User: A tyrosine near the start of the target chain sits among several binder side chains. The target is a carboxypeptidase regulatory-like domain-containing protein from Eubacteriales, possibly just one domain, and the binder is a 94-residue minibinder.

Target: MAYAVIKGLVRDTSRAPVREAVVILERLVPVYNEDLQEEDFSGVYLGHTLTNRYGEFCFPVSDRTSTYRIKVFDNGHGEGRLQ

Starting binder: MKKKKLKGEFAPGKPSEDKPAVAKIYVELDGKEVLSIELYEVETEEELREIFKRFIDESNKEDYERKLEEFLKEAEEKGDEGKLDIRIPIEIYR

Modelled complex:
């Protein structure tokens, strides 16, 4: 069994790490939008983490043929900022 | 808060003939790389745990083992052996 791992690094425009940013992992699943009568996507929450002191994060993922959405929130807690 | 929705695409080398290439996706703001994402294949649970240790610090330490245990249970149920075909749309909120 092989696992897939998503690793990431978040920096500001001065190349400083963005620490303690909230990173959310979702799996996008197709859903039918009855109002628009077309296929759309819904995000299913899989987990979240905070970036470490180097601005890094990781998520293991078990589905090798999926669309995963990454959302990054800079809450302004660390020294680096996405400005 | 500025919302910016960007798409990244996975572009691996051929997995069966090359070593699993790290697919790299990045997002730029004002010409500066503000987010880079790498995708890896990991063969064993031990290797996975070692990777997770590298990302732990005091702010995320207590969640680490619960998330990994949940993932390992899900991975047993999934059993996905296919080609790596993962897409990662990215949204950044400032």
């Amino acid at each position: 069994m092989a696992y897939a791992v998503i690793k990431g690094l978040v920096r500001d425009t001065s190349r400083a790490p963005v620490r303690e940013a909230v990173v959310i992992l979702e799996r996008l699943v197709p859903v039918y939008n009855e109002d628009l009568q077309e296929e759309d996507f819904s995000g299913v929450y899989l987990g979240h983490t905070l970036t470490n002191r180097y601005g890094e994060f990781c998520f293991p993922v078990s589905d090798r043929t999926s669309t995963y959405r990454i959302k990054v929130f800079d809450n302004g807690h660390g020294e680096g900022r996405l400005q | 808060m500025k919302k910016k929705k960007l798409k990244g695409e996975f572009a691996p080398g051929k997995p069966s003939e090359d070593k699993p290439a790290v697919a790299k996706i990045y997002v730029e703001l004002d010409g500066k790389e503000v987010l880079s994402i790498e995708l890896y294949e990991v063969e064993t649970e031990e290797e996975l745990r070692e990777i997770f240790k590298r990302f732990i610090d005091e702010s995320n330490k207590e969640d680490y083992e619960r998330k990994l245990e949940e993932f390992l249970k899900e991975a047993e149920e999934k059993g996905d052996e296919g080609k790596l075909d993962i897409r990662i749309p990215i949204e950044i909120y400032r």

How do they meet?

Model: That tyrosine, target Tyr3, touches both binder helices. The binder's second strand pairs with target residues 3–11, and its tail with 64–74. All structures and binding changes here are computed, not measured. Each trial modifies the best design so far; replaced residues are the binder's, and their contact partners the target's.

User: The first trial is Leu29Ile, Leu35Ala and Leu84Met. The leucines rest against target Thr13, Phe57 and Arg64, respectively. Is it worth keeping?

Model: No, predicted binding declines. Ile29 and Ala35 only graze the target, and Met84 shifts to Ala4. Lost packing is a plausible cause.

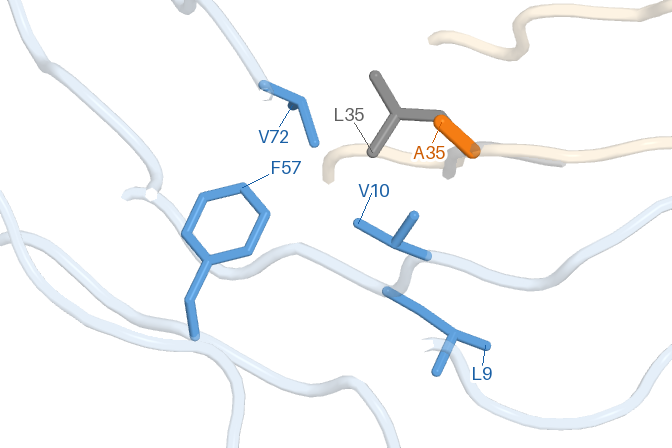
Leu35Ala near target Leu9, Val10 and Phe57, with the old side chain gray, the new orange and target residues blue. Here and below, any dashes link polar atoms that lie close in one sampled model; some don't hold up in repeat predictions, and the text doesn't count them.

User: Next come Asp80Glu, Asp85Pro and Pro89Leu. Asp80 contacts target Arg64, Asp85 pairs with the Arg64 and Ser66 backbone, and Pro89 lies along residues 67–70. Do they compromise binding?

Model: Yes, in the prediction. Leu89 reaches Leu28, but Glu80 loses steady contact and Pro85 loses the pairing. Proline cannot donate a backbone hydrogen bond, which may loosen the tail.

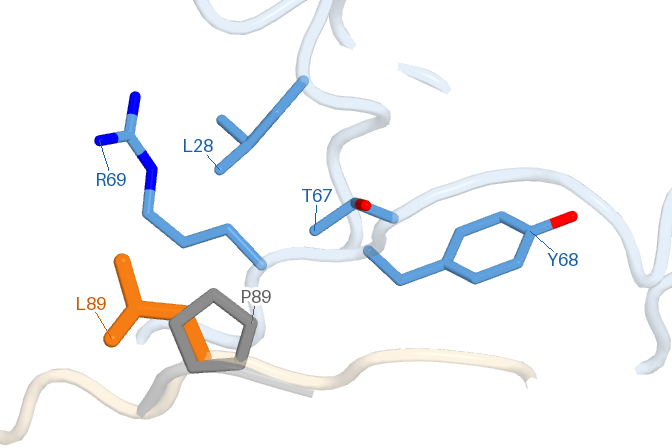
Pro89Leu near target Leu28, Thr67, Tyr68 and Arg69.

User: Ala75 touches target Tyr3, Glu91 forms a salt bridge with Arg69, and Arg94 brushes Asp74. Do Ala75Ser, Glu91Trp and Arg94His raise, lower or preserve binding?

Model: They lower predicted binding. Ser75 and His94 keep similar contacts. Trp91 retains its backbone pairing but loses the salt bridge and Lys71 packing, the likeliest cost.

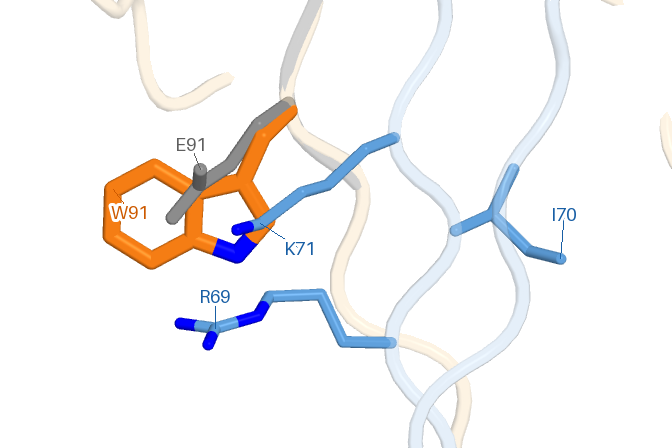
Glu91Trp near target Arg69, Ile70 and Lys71.

User: Should Arg54Lys, Phe55Leu and Ile92Val be avoided? Phe55, on the first helix, covers target Lys7 and residues 56–58; the others make glancing contacts.

Model: Not necessarily; they are predicted to be neutral and aren't kept. Leu55 leaves Lys7 but still covers 56–58 and gains a backbone hydrogen bond to Asn52, suggesting the ring is dispensable.

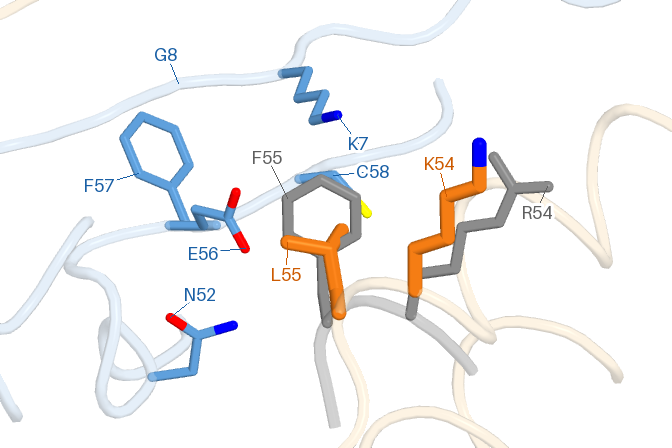
Phe55Leu and Arg54Lys near target Lys7, Asn52, Glu56 and Phe57.

User: Are Lys32Asn, Ser59Val and Phe71Leu likely to hurt? Lys32 touches target Thr13, Ser59 has no steady partner, and Phe71 sits against Tyr3 and residues 60–62.

Model: Yes, modelled binding weakens. Asn32 adds a hydrogen bond to Thr13, Val59 reaches Glu20 and Leu50, and Leu71 keeps the same partners. These contacts don't explain the decline.

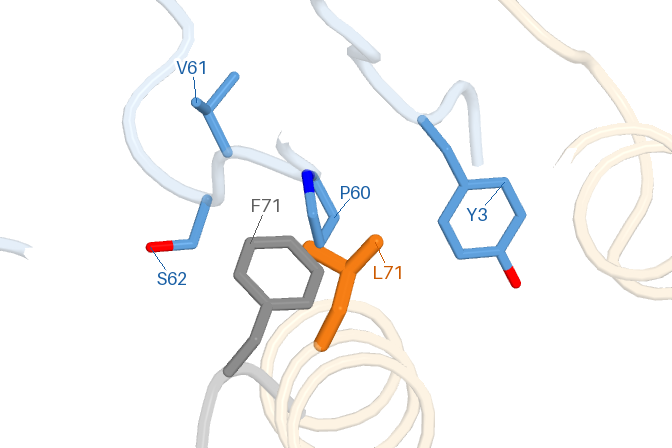
Phe71Leu near target Tyr3, Pro60, Val61 and Ser62.

User: Do Glu33Gln, Glu45Met and Asp80Ala favour binding? The glutamates skim target Arg11 and Tyr3, respectively; Asp80 hydrogen-bonds to Arg64 beside the similarly charged Asp63.

Model: Predicted binding is about the same, so they are dropped. Ala80 still touches Arg64, and relief from charge repulsion may offset the lost hydrogen bond.

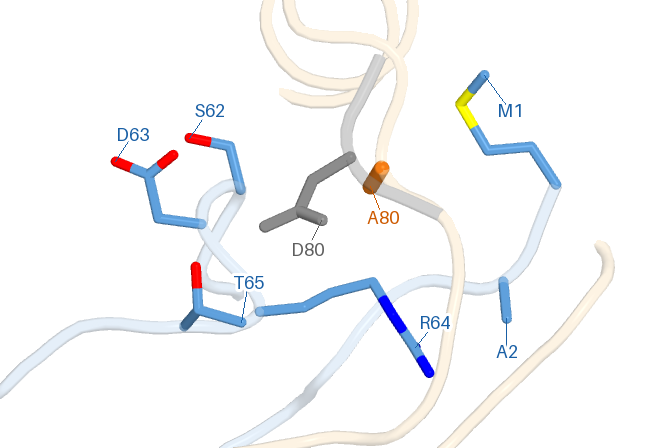
Asp80Ala near target Asp63, Arg64 and Thr65.

User: Would Tyr40Thr, Leu48Asp and Phe55Ala be worth adopting? Tyr40 pairs with target Val5 and leans on Lys7, Leu48 touches Tyr3, and Phe55 covers Lys7 and residues 56–58.

Model: No, predicted binding falls sharply, and no reliable bound arrangement emerges. Shrinking two large side chains while charging a hydrophobic position probably disrupts packing, though their shares can't be separated.

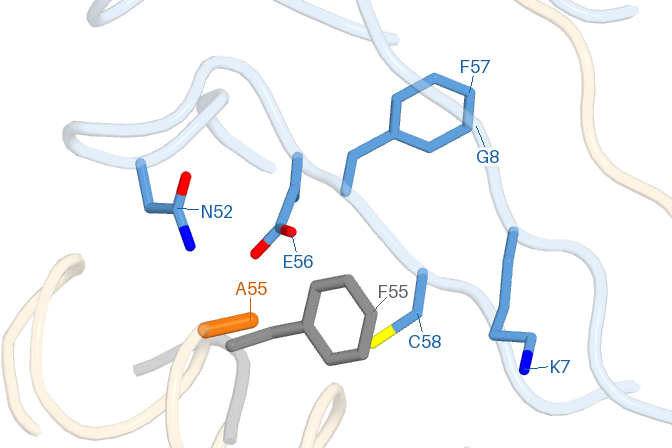
Phe55Ala near target Glu56, Phe57 and Cys58.

User: Do Glu38Phe, Tyr93Met and Arg94Gln compromise binding? Glu38 pairs with target Lys7's backbone, Tyr93 contacts residues 71–74, and Arg94 is peripheral.

Model: No, the prediction roughly matches the starting design, which stays. Phe38 keeps the pairing, and Met93 holds Val72 and Phe73. Backbone bonds may matter more here than side-chain identity.

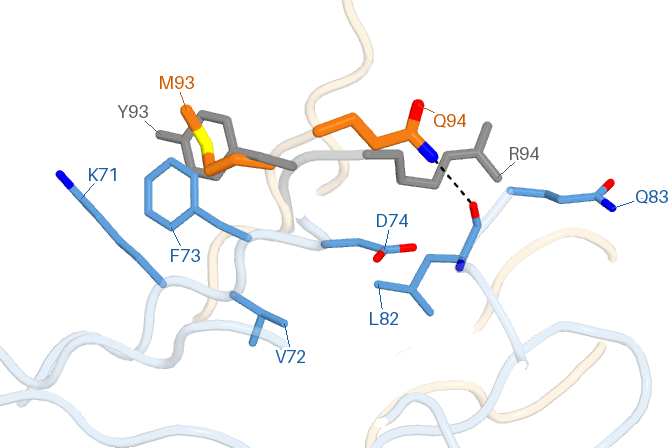
Tyr93Met and Arg94Gln near target Val72, Phe73 and Asp74.

User: Which way do Glu33Gln, Glu43Arg and Ile86Leu move binding? Ile86 nestles against target Arg64 and Tyr68, while the glutamates have only light contacts.

Model: Down, by prediction, although Leu86 adds Thr65 and Ser66. Gln33 also appeared in a neutral trial, so suspicion falls on leucine's shape or the charge reversal at 43.

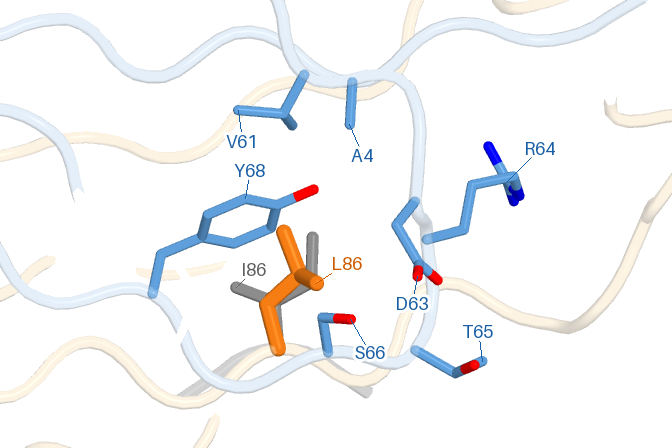
Ile86Leu near target Arg64, Thr65, Ser66 and Tyr68.

User: Should Met1His, Ile51Leu and Tyr64Lys be avoided? Ile51 grazes target Val5; the other two have no steady partners.

Model: No, they boost predicted binding, giving a new best design so far. Leu51 settles against Val5, Lys64 hydrogen-bonds to Leu50's backbone, and His1 remains uninvolved. Either new contact could help.

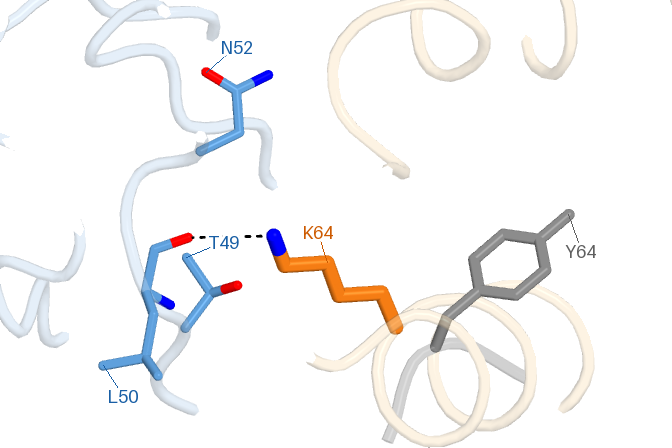
Tyr64Lys near target Thr49, Leu50 and Asn52.

User: Are His1Ala, Ala75Met and Arg87Phe likely to hurt? His1 is free, Ala75 now only brushes target Tyr3, and Arg87 pairs with Ser66 and Tyr68 while touching Thr67.

Model: No, expected binding holds level, and they aren't kept. Met75 reaches Tyr3 and Ser62. Phe87 preserves arginine's contacts, perhaps because they rely mostly on backbone.

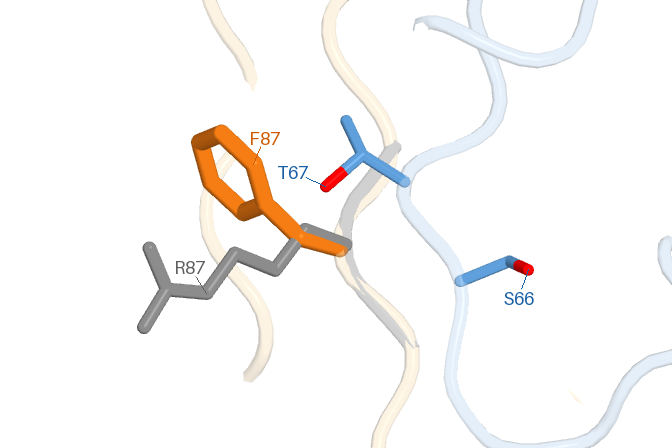
Arg87Phe near target Ser66 and Thr67.

User: Comment on whether Glu41Asp, Val42Phe and Phe55Val favour binding. Glu41 forms a salt bridge with target Arg64, Val42 pairs with Tyr3, and Phe55 contacts Thr49, Asn52 and residues 56–58.

Model: The prediction favours them, and all carry forward. Asp41 keeps the bridge, Phe42 keeps the pairing and presses on Val5, and Val55 retains every partner but Thr49. Better hydrophobic coverage of Val5 may contribute.

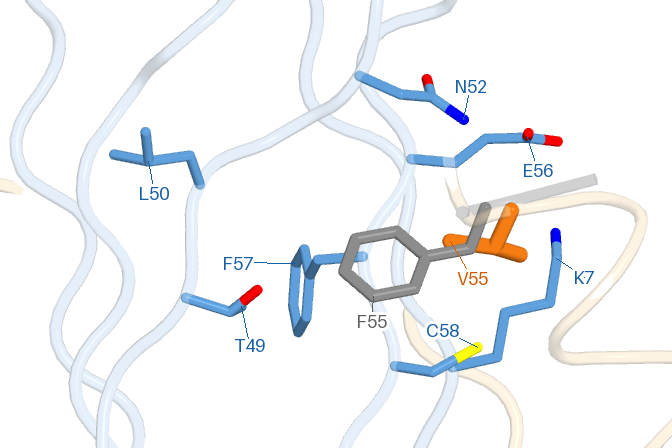
Phe55Val near target Asn52, Glu56, Phe57 and Cys58.

User: Are Ile37Ser and Lys67Asn worth keeping? Ile37 lightly touches target residues 6–8, and Lys67 hydrogen-bonds to His48's backbone.

Model: No, modelled binding drops steeply, leaving no dependable complex. Serine may weaken hydrophobic support for the paired strand, or asparagine may be too short to reach His48.

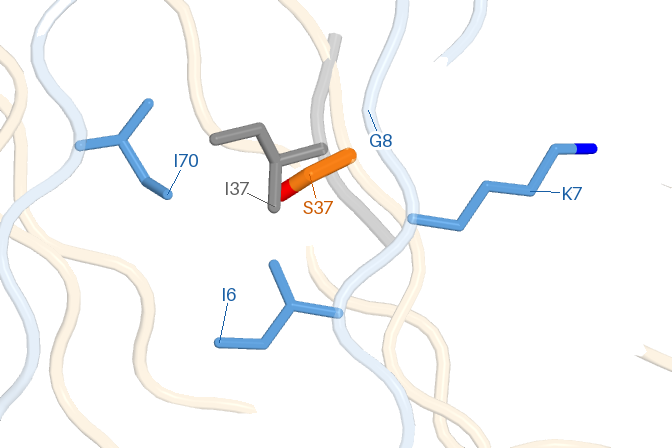
Ile37Ser near target Ile6, Lys7, Gly8 and Ile70.

User: Do Phe42Met, Glu43Asp and Ile86Phe compromise binding? Phe42 covers target Val5, Glu43 skims Met1 and Tyr3, and Ile86 touches Arg64 and Tyr68.

Model: Yes, predicted binding weakens. Met42 moves from Val5 to Tyr3. Phe86 gains Ile6, but neighbouring binder Asp85 loses its Ser66 pairing, so the ring may distort the tail.

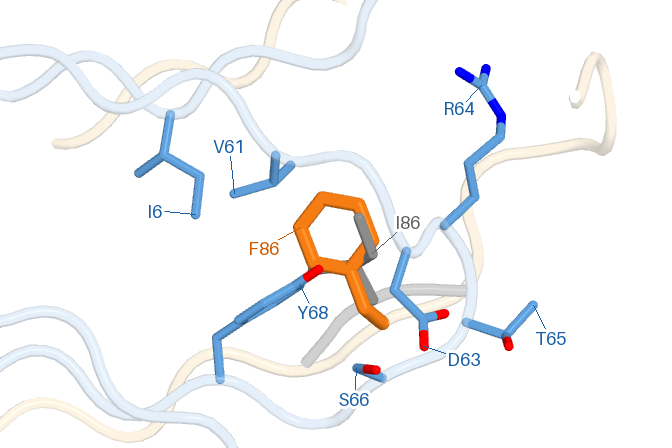
Ile86Phe near target Ile6, Arg64, Ser66 and Tyr68.

User: Do Val34Leu, Tyr40Ile and Glu74Asn raise, lower or preserve binding? Val34 pairs with target Arg11, Tyr40 contacts Val5 and Lys7, and Glu74 hydrogen-bonds to Ser62.

Model: They lower predicted binding greatly. Both strand pairings survive, Leu34 adds Asp12 and Thr13, and Asn74 bonds to Ser62 through its backbone. The contacts offer little explanation, though both trials replacing Tyr40 fare very poorly.

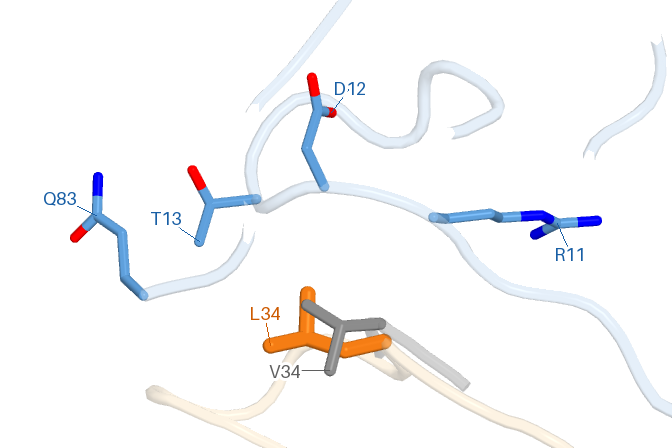
Val34Leu near target Arg11, Asp12 and Thr13.

User: Should Glu45Lys and Ala75Glu be avoided? Both original residues now rest against target Tyr3.

Model: No, they improve predicted binding and are kept. Both still touch Tyr3, Glu75 adds Ser62, and binder Leu48 gains Val5 and Pro60. Length at 75 seems insufficient alone, since methionine reached the same partners in a neutral trial; charge or repacking may matter.

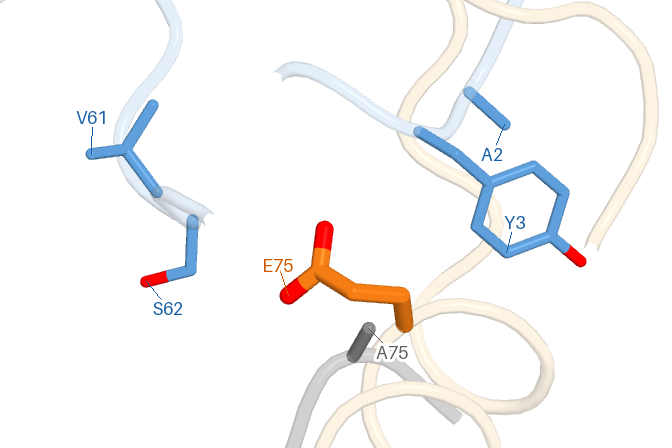
Ala75Glu near target Tyr3 and Ser62.

User: Which design is best overall?

Model: This last one, combining Met1His, Glu41Asp, Val42Phe, Glu45Lys, Ile51Leu, Phe55Val, Tyr64Lys and Ala75Glu. It is predicted to bind far better than the start, with a confidently modelled interface.

Final binder: HKKKKLKGEFAPGKPSEDKPAVAKIYVELDGKEVLSIELYDFETKEELRELFKRVIDESNKEDKERKLEEFLKEEEEKGDEGKLDIRIPIEIYR

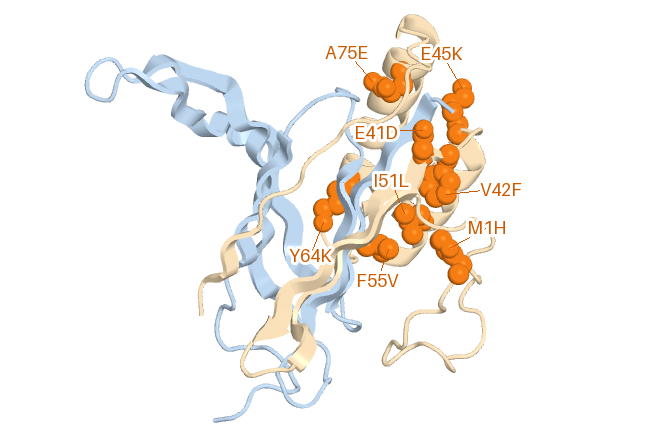
The final complex, with the target pale blue, the binder pale orange and side chains differing from the start as orange spheres.

User: What does this target want from a binder?

Model: The predictions favour backbone pairing along two target edges, through binder residues 34–42 and 85–93. Between them, they favour hydrophobic side chains: Phe42, Leu48 and Leu51 over target Val5, and Leu35, Ile37, Phe52 and Val55 around target Phe57 and Cys58. Long, charged Lys45 and Glu75 suit target Tyr3, while acidic residues at binder 41 and 91 suit target Arg64 and Arg69.

Binder positions 38, 87 and 93 appear tolerant. The predictions discourage proline at 85, small or charged substitutes at the hydrophobic positions, and replacing Tyr40 or Ile86. Because replacements always came in groups, each preference remains an inference.